A methionine on one helix of the DUF6968 domain-containing protein from Asticcacaulis lies where two loops of a 118-residue nanobody meet in the modelled complex. The site runs from this helical surface to a neighbouring strand and loop. Every structure here is computed, and each stated effect on binding comes from calculation rather than experiment.

Target sequence, possibly one domain of the protein: MARGPMNTVVVRERLYAAYPGQTPFEVIVEIGTPYAFEGGDSEWVCPVSIPALNYTDQQVHGGSALQALCLALCMVRMHLTLVRDEGGRLSYTANGEDDYDIVSSFGLSDVSQNTN

Starting nanobody: QVQLVQSGGGLVQAGGSLRLSCAASVRDAIIKIMGWYRQAPGKQRELVADILGETFKNYADSGKGRFTISRDNAKNTVYLQMNRLKPEDTAVYYCHAIYVSEKLRRAWGQGTQVTVSS

Residues are numbered sequentially along each chain, not by an antibody scheme. The methionine is the target's Met78, touched by the nanobody's Ile33 in CDR1 and Ile98 in CDR3. Further along CDR3, Lys103, Leu104 and Arg106 cover the target's Thr81, Leu82, Asp85 and Glu86. On the other side of the site, the backbones of the nanobody's Lys57, Tyr59 and Asp61 form hydrogen bonds with those of the target's His61, Gln59 and Asp57, respectively. All changes are in the nanobody. Each mutant is built on, and compared with, the working design, meaning the best-ranked sequence up to that point.

K32D reduces predicted binding. Lys32, in CDR1, only grazes the target's Met78, and the aspartate mutant cannot be placed on the target with confidence. The change reverses a charge and removes a long aliphatic stem beside a nonpolar residue. Either could matter, but so light a contact does not establish the cause. Lys32 stays.

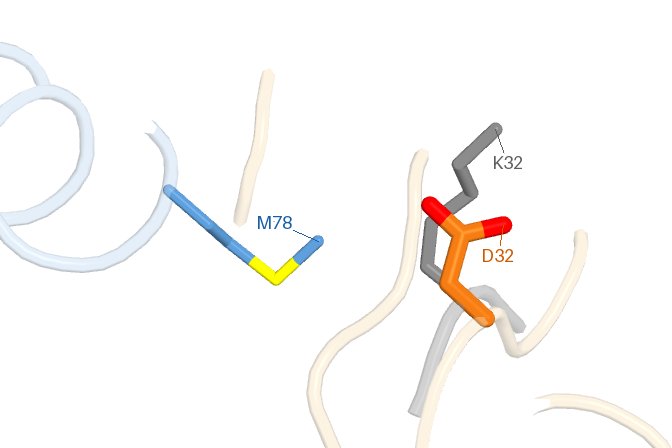
K32D beside the target's Met78, with the old side chain in gray, the new one in orange and target residues in blue. In every panel, a dashed line is a polar contact in that particular model; only those that persist from model to model count as bonds in the text.

L52F leaves predicted binding essentially unchanged. Leu52, in CDR2, sits at the margin of the target's Leu71 and Cys74, whereas phenylalanine rests against Cys74 and Met75. An aromatic ring is a reasonable partner for these sulfur-containing side chains, yet the fuller contact brings no clear gain in this setting, and the change is not adopted.

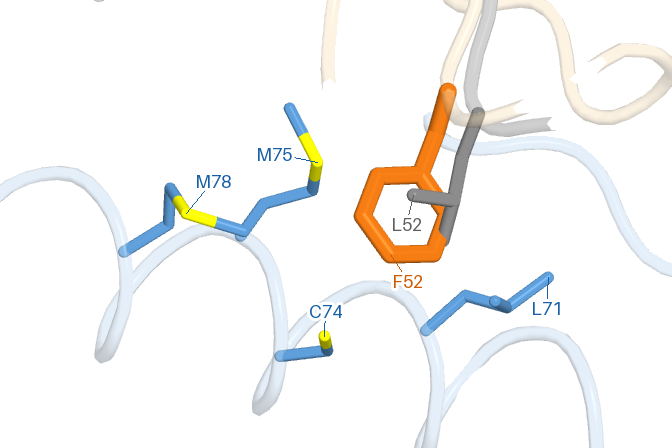
L52F with the target's Leu71, Cys74, Met75 and Met78.

R106H is strongly disfavored by the calculation. Arg106, in CDR3, lies along the target's Leu82 and forms a salt bridge with Glu86, and no reliable arrangement of the complex emerges with histidine. Being shorter, more rigid and mostly uncharged at neutral pH, histidine probably supplies neither the reach across the leucine nor a positive charge near the glutamate. The working design keeps arginine.

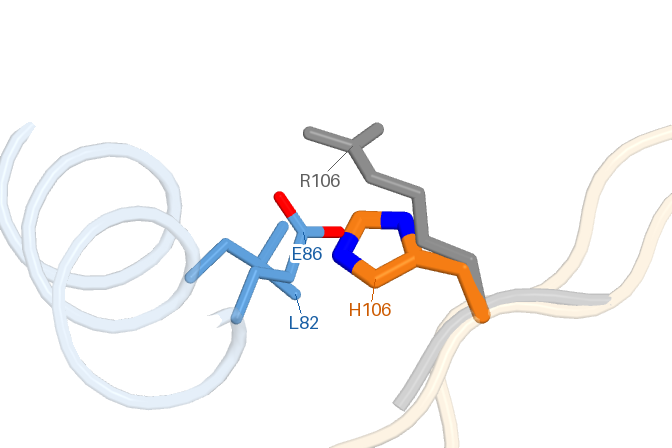
R106H, superimposed on the earlier design's pose, with the target's Leu82 and Glu86.

I98L ranks worse. The nanobody's Ile98 fits against Met78 and Leu82 on the target helix, while the position of the leucine mutant is uncertain. The two side chains have the same size and similar hydrophobicity, so the result suggests that shape matters here, perhaps through the branch next to the backbone in isoleucine. Leucine is rejected.

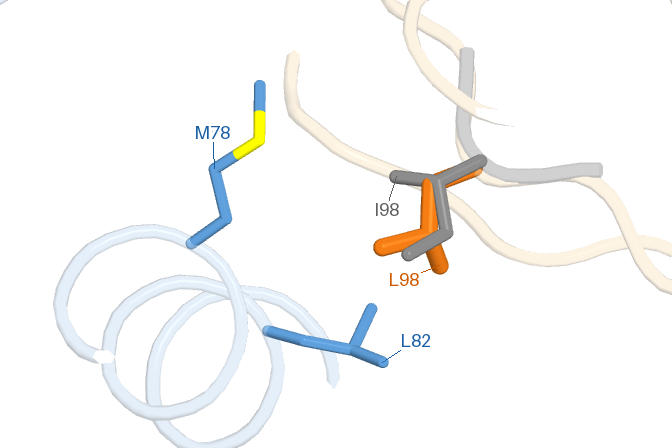
I98L with the target's Met78 and Leu82.

L52F+N58D is expected to enhance affinity greatly. Phe52 now lies against the target's Leu71 and Met75. The nanobody's Asn58 touched only the target's Val60, but Asp58 keeps that contact and also meets Tyr55, with which it forms a hydrogen bond. A carboxylate is a good acceptor for a tyrosine hydroxyl. Elsewhere, the framework's Lys64 loses contact with the target's Phe37. Since L52F alone was neutral, the gain presumably depends on the aspartate, either by itself or together with the ring. Both changes enter the working design.

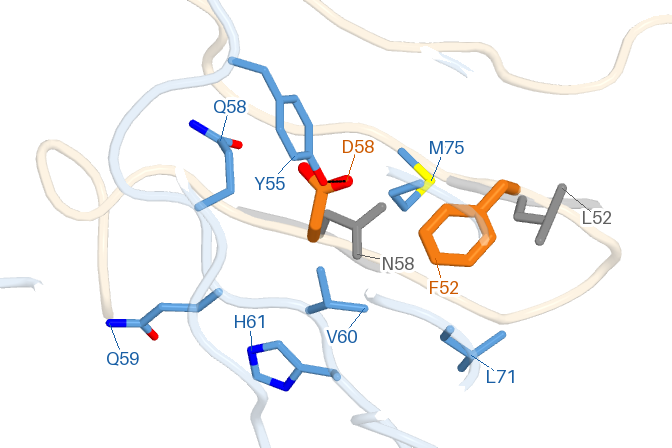
L52F+N58D with the target's Tyr55, Gln58, Gln59, Val60, His61, Leu71 and Met75.

With I33V, predicted binding is improved. Valine, like the isoleucine it replaces in CDR1, nestles against the target's Met75 and Met78. The nanobody's Asp58 gains a contact with the target's Gln58, while its Leu104 loses one with Met78. Removing a methyl group may let the surfaces settle a little differently, although the unchanged partners of residue 33 offer no direct explanation. Val33 is carried forward.

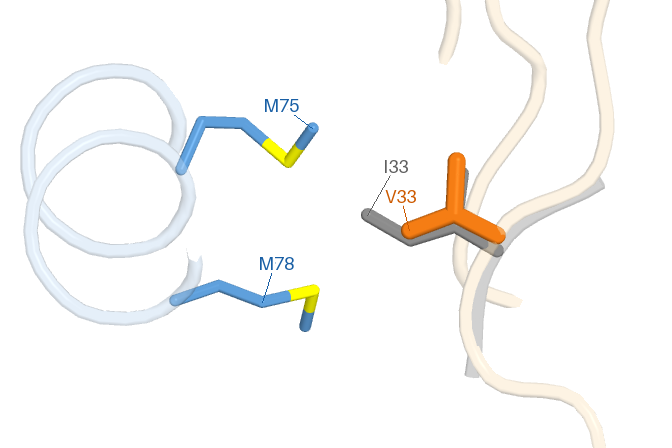
I33V with the target's Met75 and Met78.

L104P sharply reduces predicted binding. Leu104, in CDR3, contacts the target's Thr81, Leu82 and Asp85, and its backbone forms a hydrogen bond with Asp85. The calculation finds no dependable placement for the mutant. Proline has no backbone NH to donate, restricts the loop's conformation and cannot extend as far as leucine, any of which could upset this part of the interface. The change is discarded.

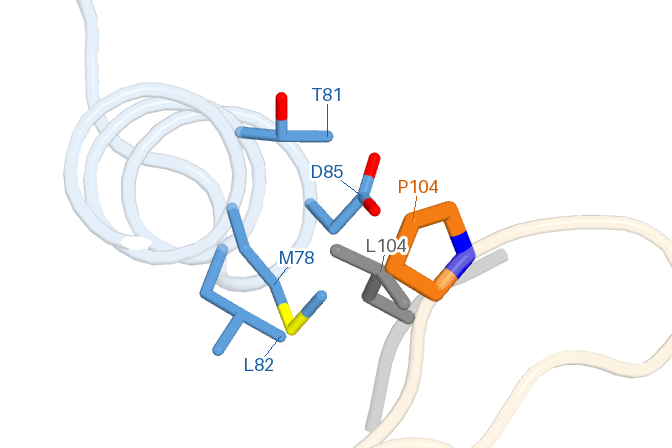
L104P with the target's Met78, Thr81, Leu82 and Asp85.

I98N+R105K ranks much worse. Before the changes, Ile98 lies on the target's Met78 and Leu82, and Arg105 just brushes Leu82. Afterwards, the model of the complex is too uncertain to assign contacts. A polar amide on that nonpolar patch seems a likelier culprit than a charge-preserving substitution at the periphery, but this mutant does not separate them. Neither is kept.

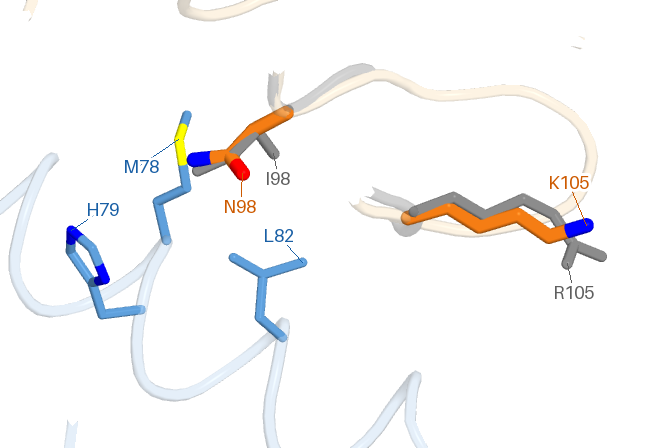
I98N+R105K with the target's Met78, His79 and Leu82.

The calculation heavily disfavors F56Q+D58N. The nanobody's Phe56 contacts the target's Gln67 and Leu71, whereas Gln56 touches Leu71 and His61 and forms a hydrogen bond with the His61 backbone. Asn58 also bonds to that backbone and keeps Val60, but gives up the target's Tyr55 and Gln58. The backbone pairing between the nanobody's Lys57 and the target's His61 disappears. In addition, Phe52 and Leu104 both reach the target's Met78, and Leu104 no longer rests against Asp85. The new side-chain hydrogen bonds appear to be a poor exchange for the old ones, though the loss cannot be assigned to either change from this pair alone. The working design stands.

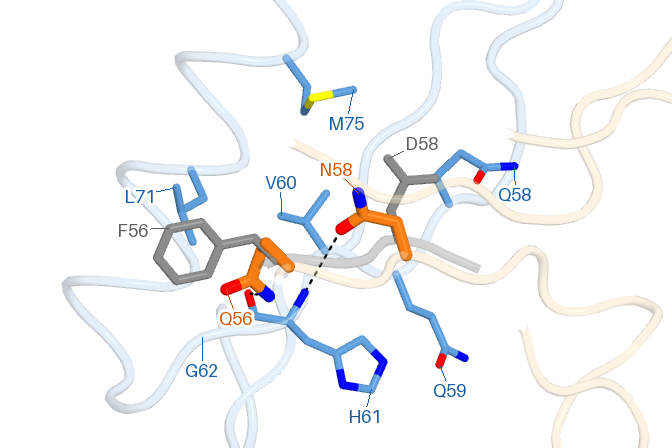
F56Q+D58N with the target's Gln58, Gln59, Val60, His61, Gly62, Leu71 and Met75.

For L104M+R106K, predicted binding is about the same. Met104 preserves the leucine's contacts, including the backbone hydrogen bond to the target's Asp85, and extends to Met78. Lys106 still lies on the target's Leu82 but makes no salt bridge with Glu86. In the framework, Tyr37 gains a hydrogen bond to the backbone of the target's Asn54, and Asp61 fits less closely against the target's Asp57. Gains and losses may cancel, or both substitutions may simply be mild. The salt bridge is thus dispensable in this combination, but with no net advantage the pair is set aside.

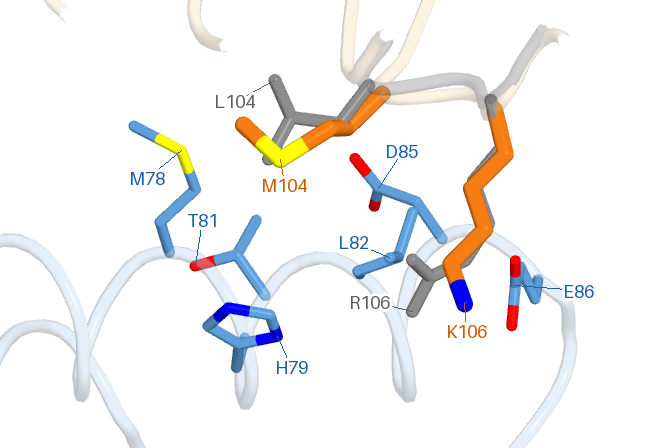
L104M+R106K with the target's Met78, His79, Thr81, Leu82, Asp85 and Glu86.

D58N on its own is expected to reduce affinity substantially. The nanobody's Asn58 retains the target's Val60 but loses Gln58 and Tyr55, including the hydrogen bond to the tyrosine. A new contact between Phe52 and the target's Met78 does not compensate. Aspartate and asparagine are nearly identical in shape, so this single change points to the carboxylate as the useful feature. It also shows that D58N alone could account for much of the loss seen with F56Q+D58N. Asp58 is retained.

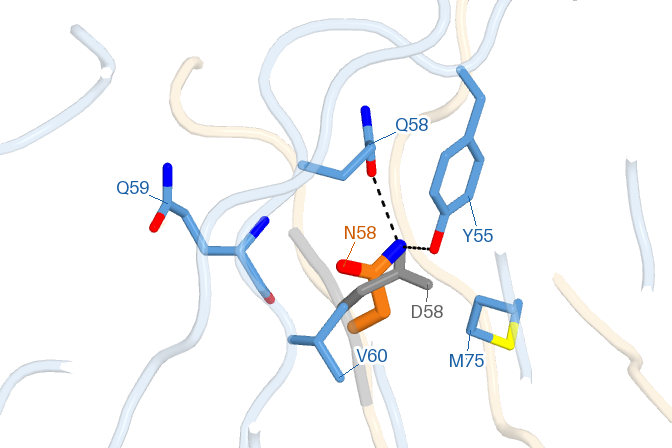
D58N with the target's Tyr55, Gln58, Gln59, Val60 and Met75.

I98Y causes a large drop in predicted binding. The isoleucine's fit against the target's Met78 and Leu82 gives way to a complex that cannot be modelled reliably. Tyrosine is probably too bulky for this spot. Taken with the leucine mutant and the pair containing asparagine, the result suggests a need for a compact, nonpolar side chain of a particular shape, and Ile98 remains.

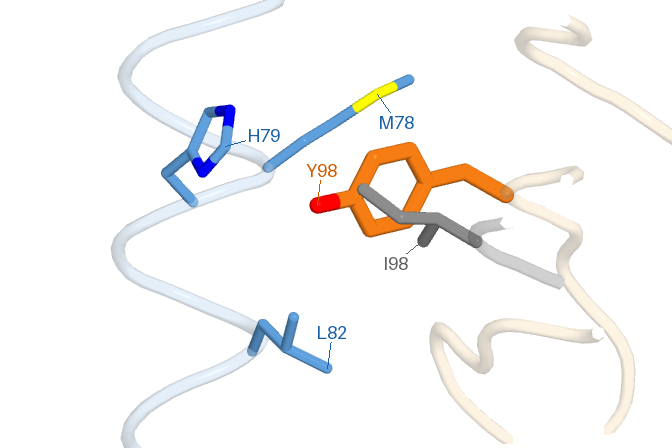
I98Y with the target's Met78, His79 and Leu82.

L104I+R105T ranks far below the working design. Ile104 keeps the target's Thr81 and Leu82, adds Met78 and preserves the backbone hydrogen bond to Asp85, although it no longer nestles against that aspartate. Thr105, like the arginine, hardly reaches Leu82. These modest differences do not explain so large an effect. Adjacent side chains that both branch near the backbone might strain CDR3, or the loss of a positive charge near the target's Asp85 and Glu86 might matter. Both changes are dropped.

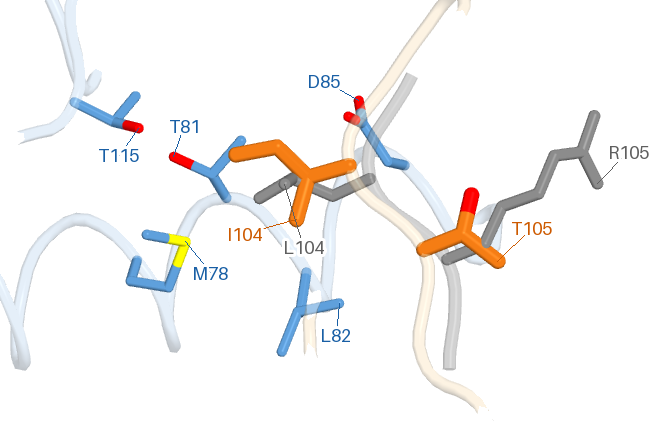
L104I+R105T with the target's Met78, Thr81, Leu82, Asp85 and Thr115.

F56G improves predicted binding. Removing the ring from CDR2 eliminates its contact with the target's Gln67 and leaves only a glancing one with Leu71, while the nanobody's Leu104 regains Met78. Less contact at position 56 is not an obvious route to a gain. One possibility is that glycine allows a backbone conformation that better seats the neighbouring Lys57 and Asp58 beside the target strand. Gly56 joins the working design.

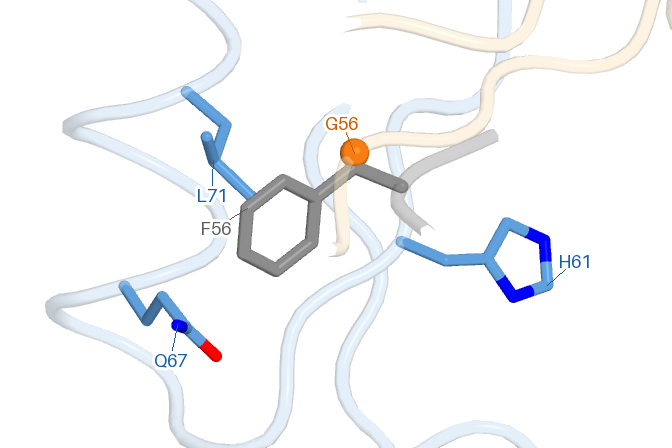
F56G with the target's His61, Gln67 and Leu71.

F52L is disfavored by the calculation. The nanobody's Phe52 spans the target's Leu71 and Met75, whereas leucine reaches only Met75. A new contact between the framework's Asp61 and the target's Pro5 does not make up the difference. The ring, neutral in the starting sequence, therefore contributes in this background, probably by covering more of the nonpolar helix surface. Phenylalanine is kept.

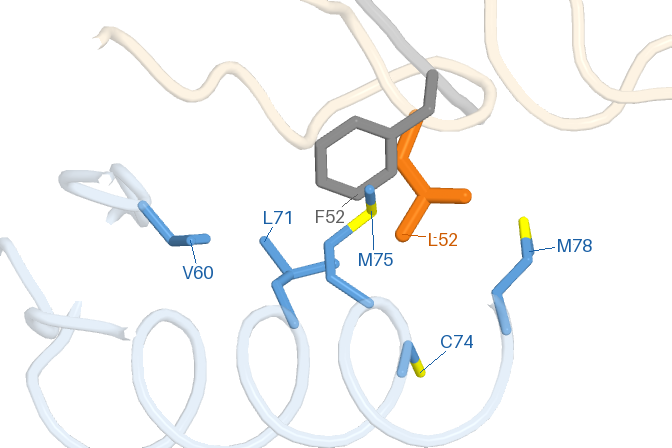
F52L with the target's Val60, Leu71, Cys74, Met75 and Met78.

D58N, now in the presence of Gly56, reduces predicted binding. This time the nanobody's Asn58 touches the target's Gln58 and Val60 and forms hydrogen bonds with Gln58 and the backbone of Gln59. It again loses Tyr55, and Leu104 slips away from the target's Met78. The substitute bonds may explain why the penalty is smaller than before, but they apparently do not match the pairing of carboxylate and tyrosine. Aspartate stays in place.

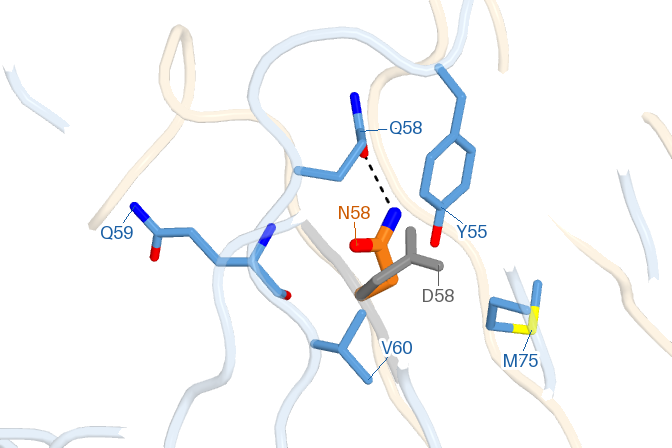
D58N with the target's Tyr55, Gln58, Gln59, Val60 and Met75.

G56S is expected to reduce affinity markedly. Serine makes fuller contact with the target's Leu71 than glycine does, while the nanobody's Asp58 loses its contact with the target's Val60. Size alone cannot be the reason, since the much larger phenylalanine trailed glycine by less. The loop may prefer glycine's backbone freedom, with a ring partly repaying the cost through nonpolar contact in a way that a small polar side chain cannot. Serine is not adopted.

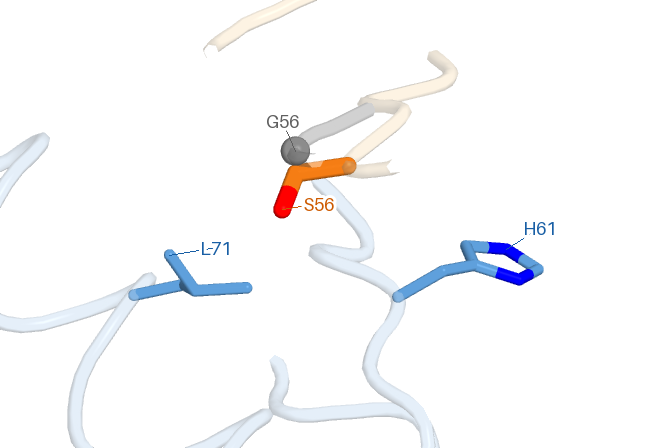
G56S with the target's His61 and Leu71.

The best design overall carries I33V+L52F+F56G+N58D. It ranks far better than the starting nanobody, and its interface is predicted with confidence.

Final sequence: QVQLVQSGGGLVQAGGSLRLSCAASVRDAIIKVMGWYRQAPGKQRELVADIFGETGKDYADSGKGRFTISRDNAKNTVYLQMNRLKPEDTAVYYCHAIYVSEKLRRAWGQGTQVTVSS

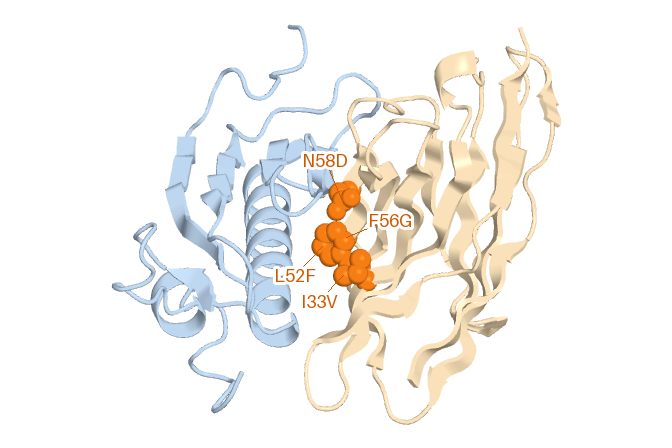
The whole final complex, with the target in pale blue, the nanobody in pale orange and the side chains that differ from the start as orange spheres.

The predictions favor a binder that covers the target's nonpolar helical patch with closely fitted side chains. Phenylalanine at 52 suits the target's Leu71 and Met75, valine at 33 suits Met75 and Met78, and isoleucine at 98 suits Met78 and Leu82. Toward the target's Asp85 and Glu86, the calculation prefers leucine at 104, with its backbone hydrogen bond, and arginine at 106, although methionine and lysine are tolerated there as a pair. Along the strand, the favored design pairs the backbones of its residues 57, 59 and 61 with the target, offers the Asp58 carboxylate to the target's Tyr55, and has glycine at 56.

The changes to avoid, according to the same predictions, are aspartate at 32, leucine at 52 once the other favored changes are present, serine at 56, asparagine at 58, leucine or tyrosine at 98, proline at 104 and histidine at 106. I98N+R105K, L104I+R105T and F56Q+D58N are disfavored as pairs. Added contact is not reliably rewarded on this target, where side-chain shape and the choice of hydrogen-bond partner appear to count for more.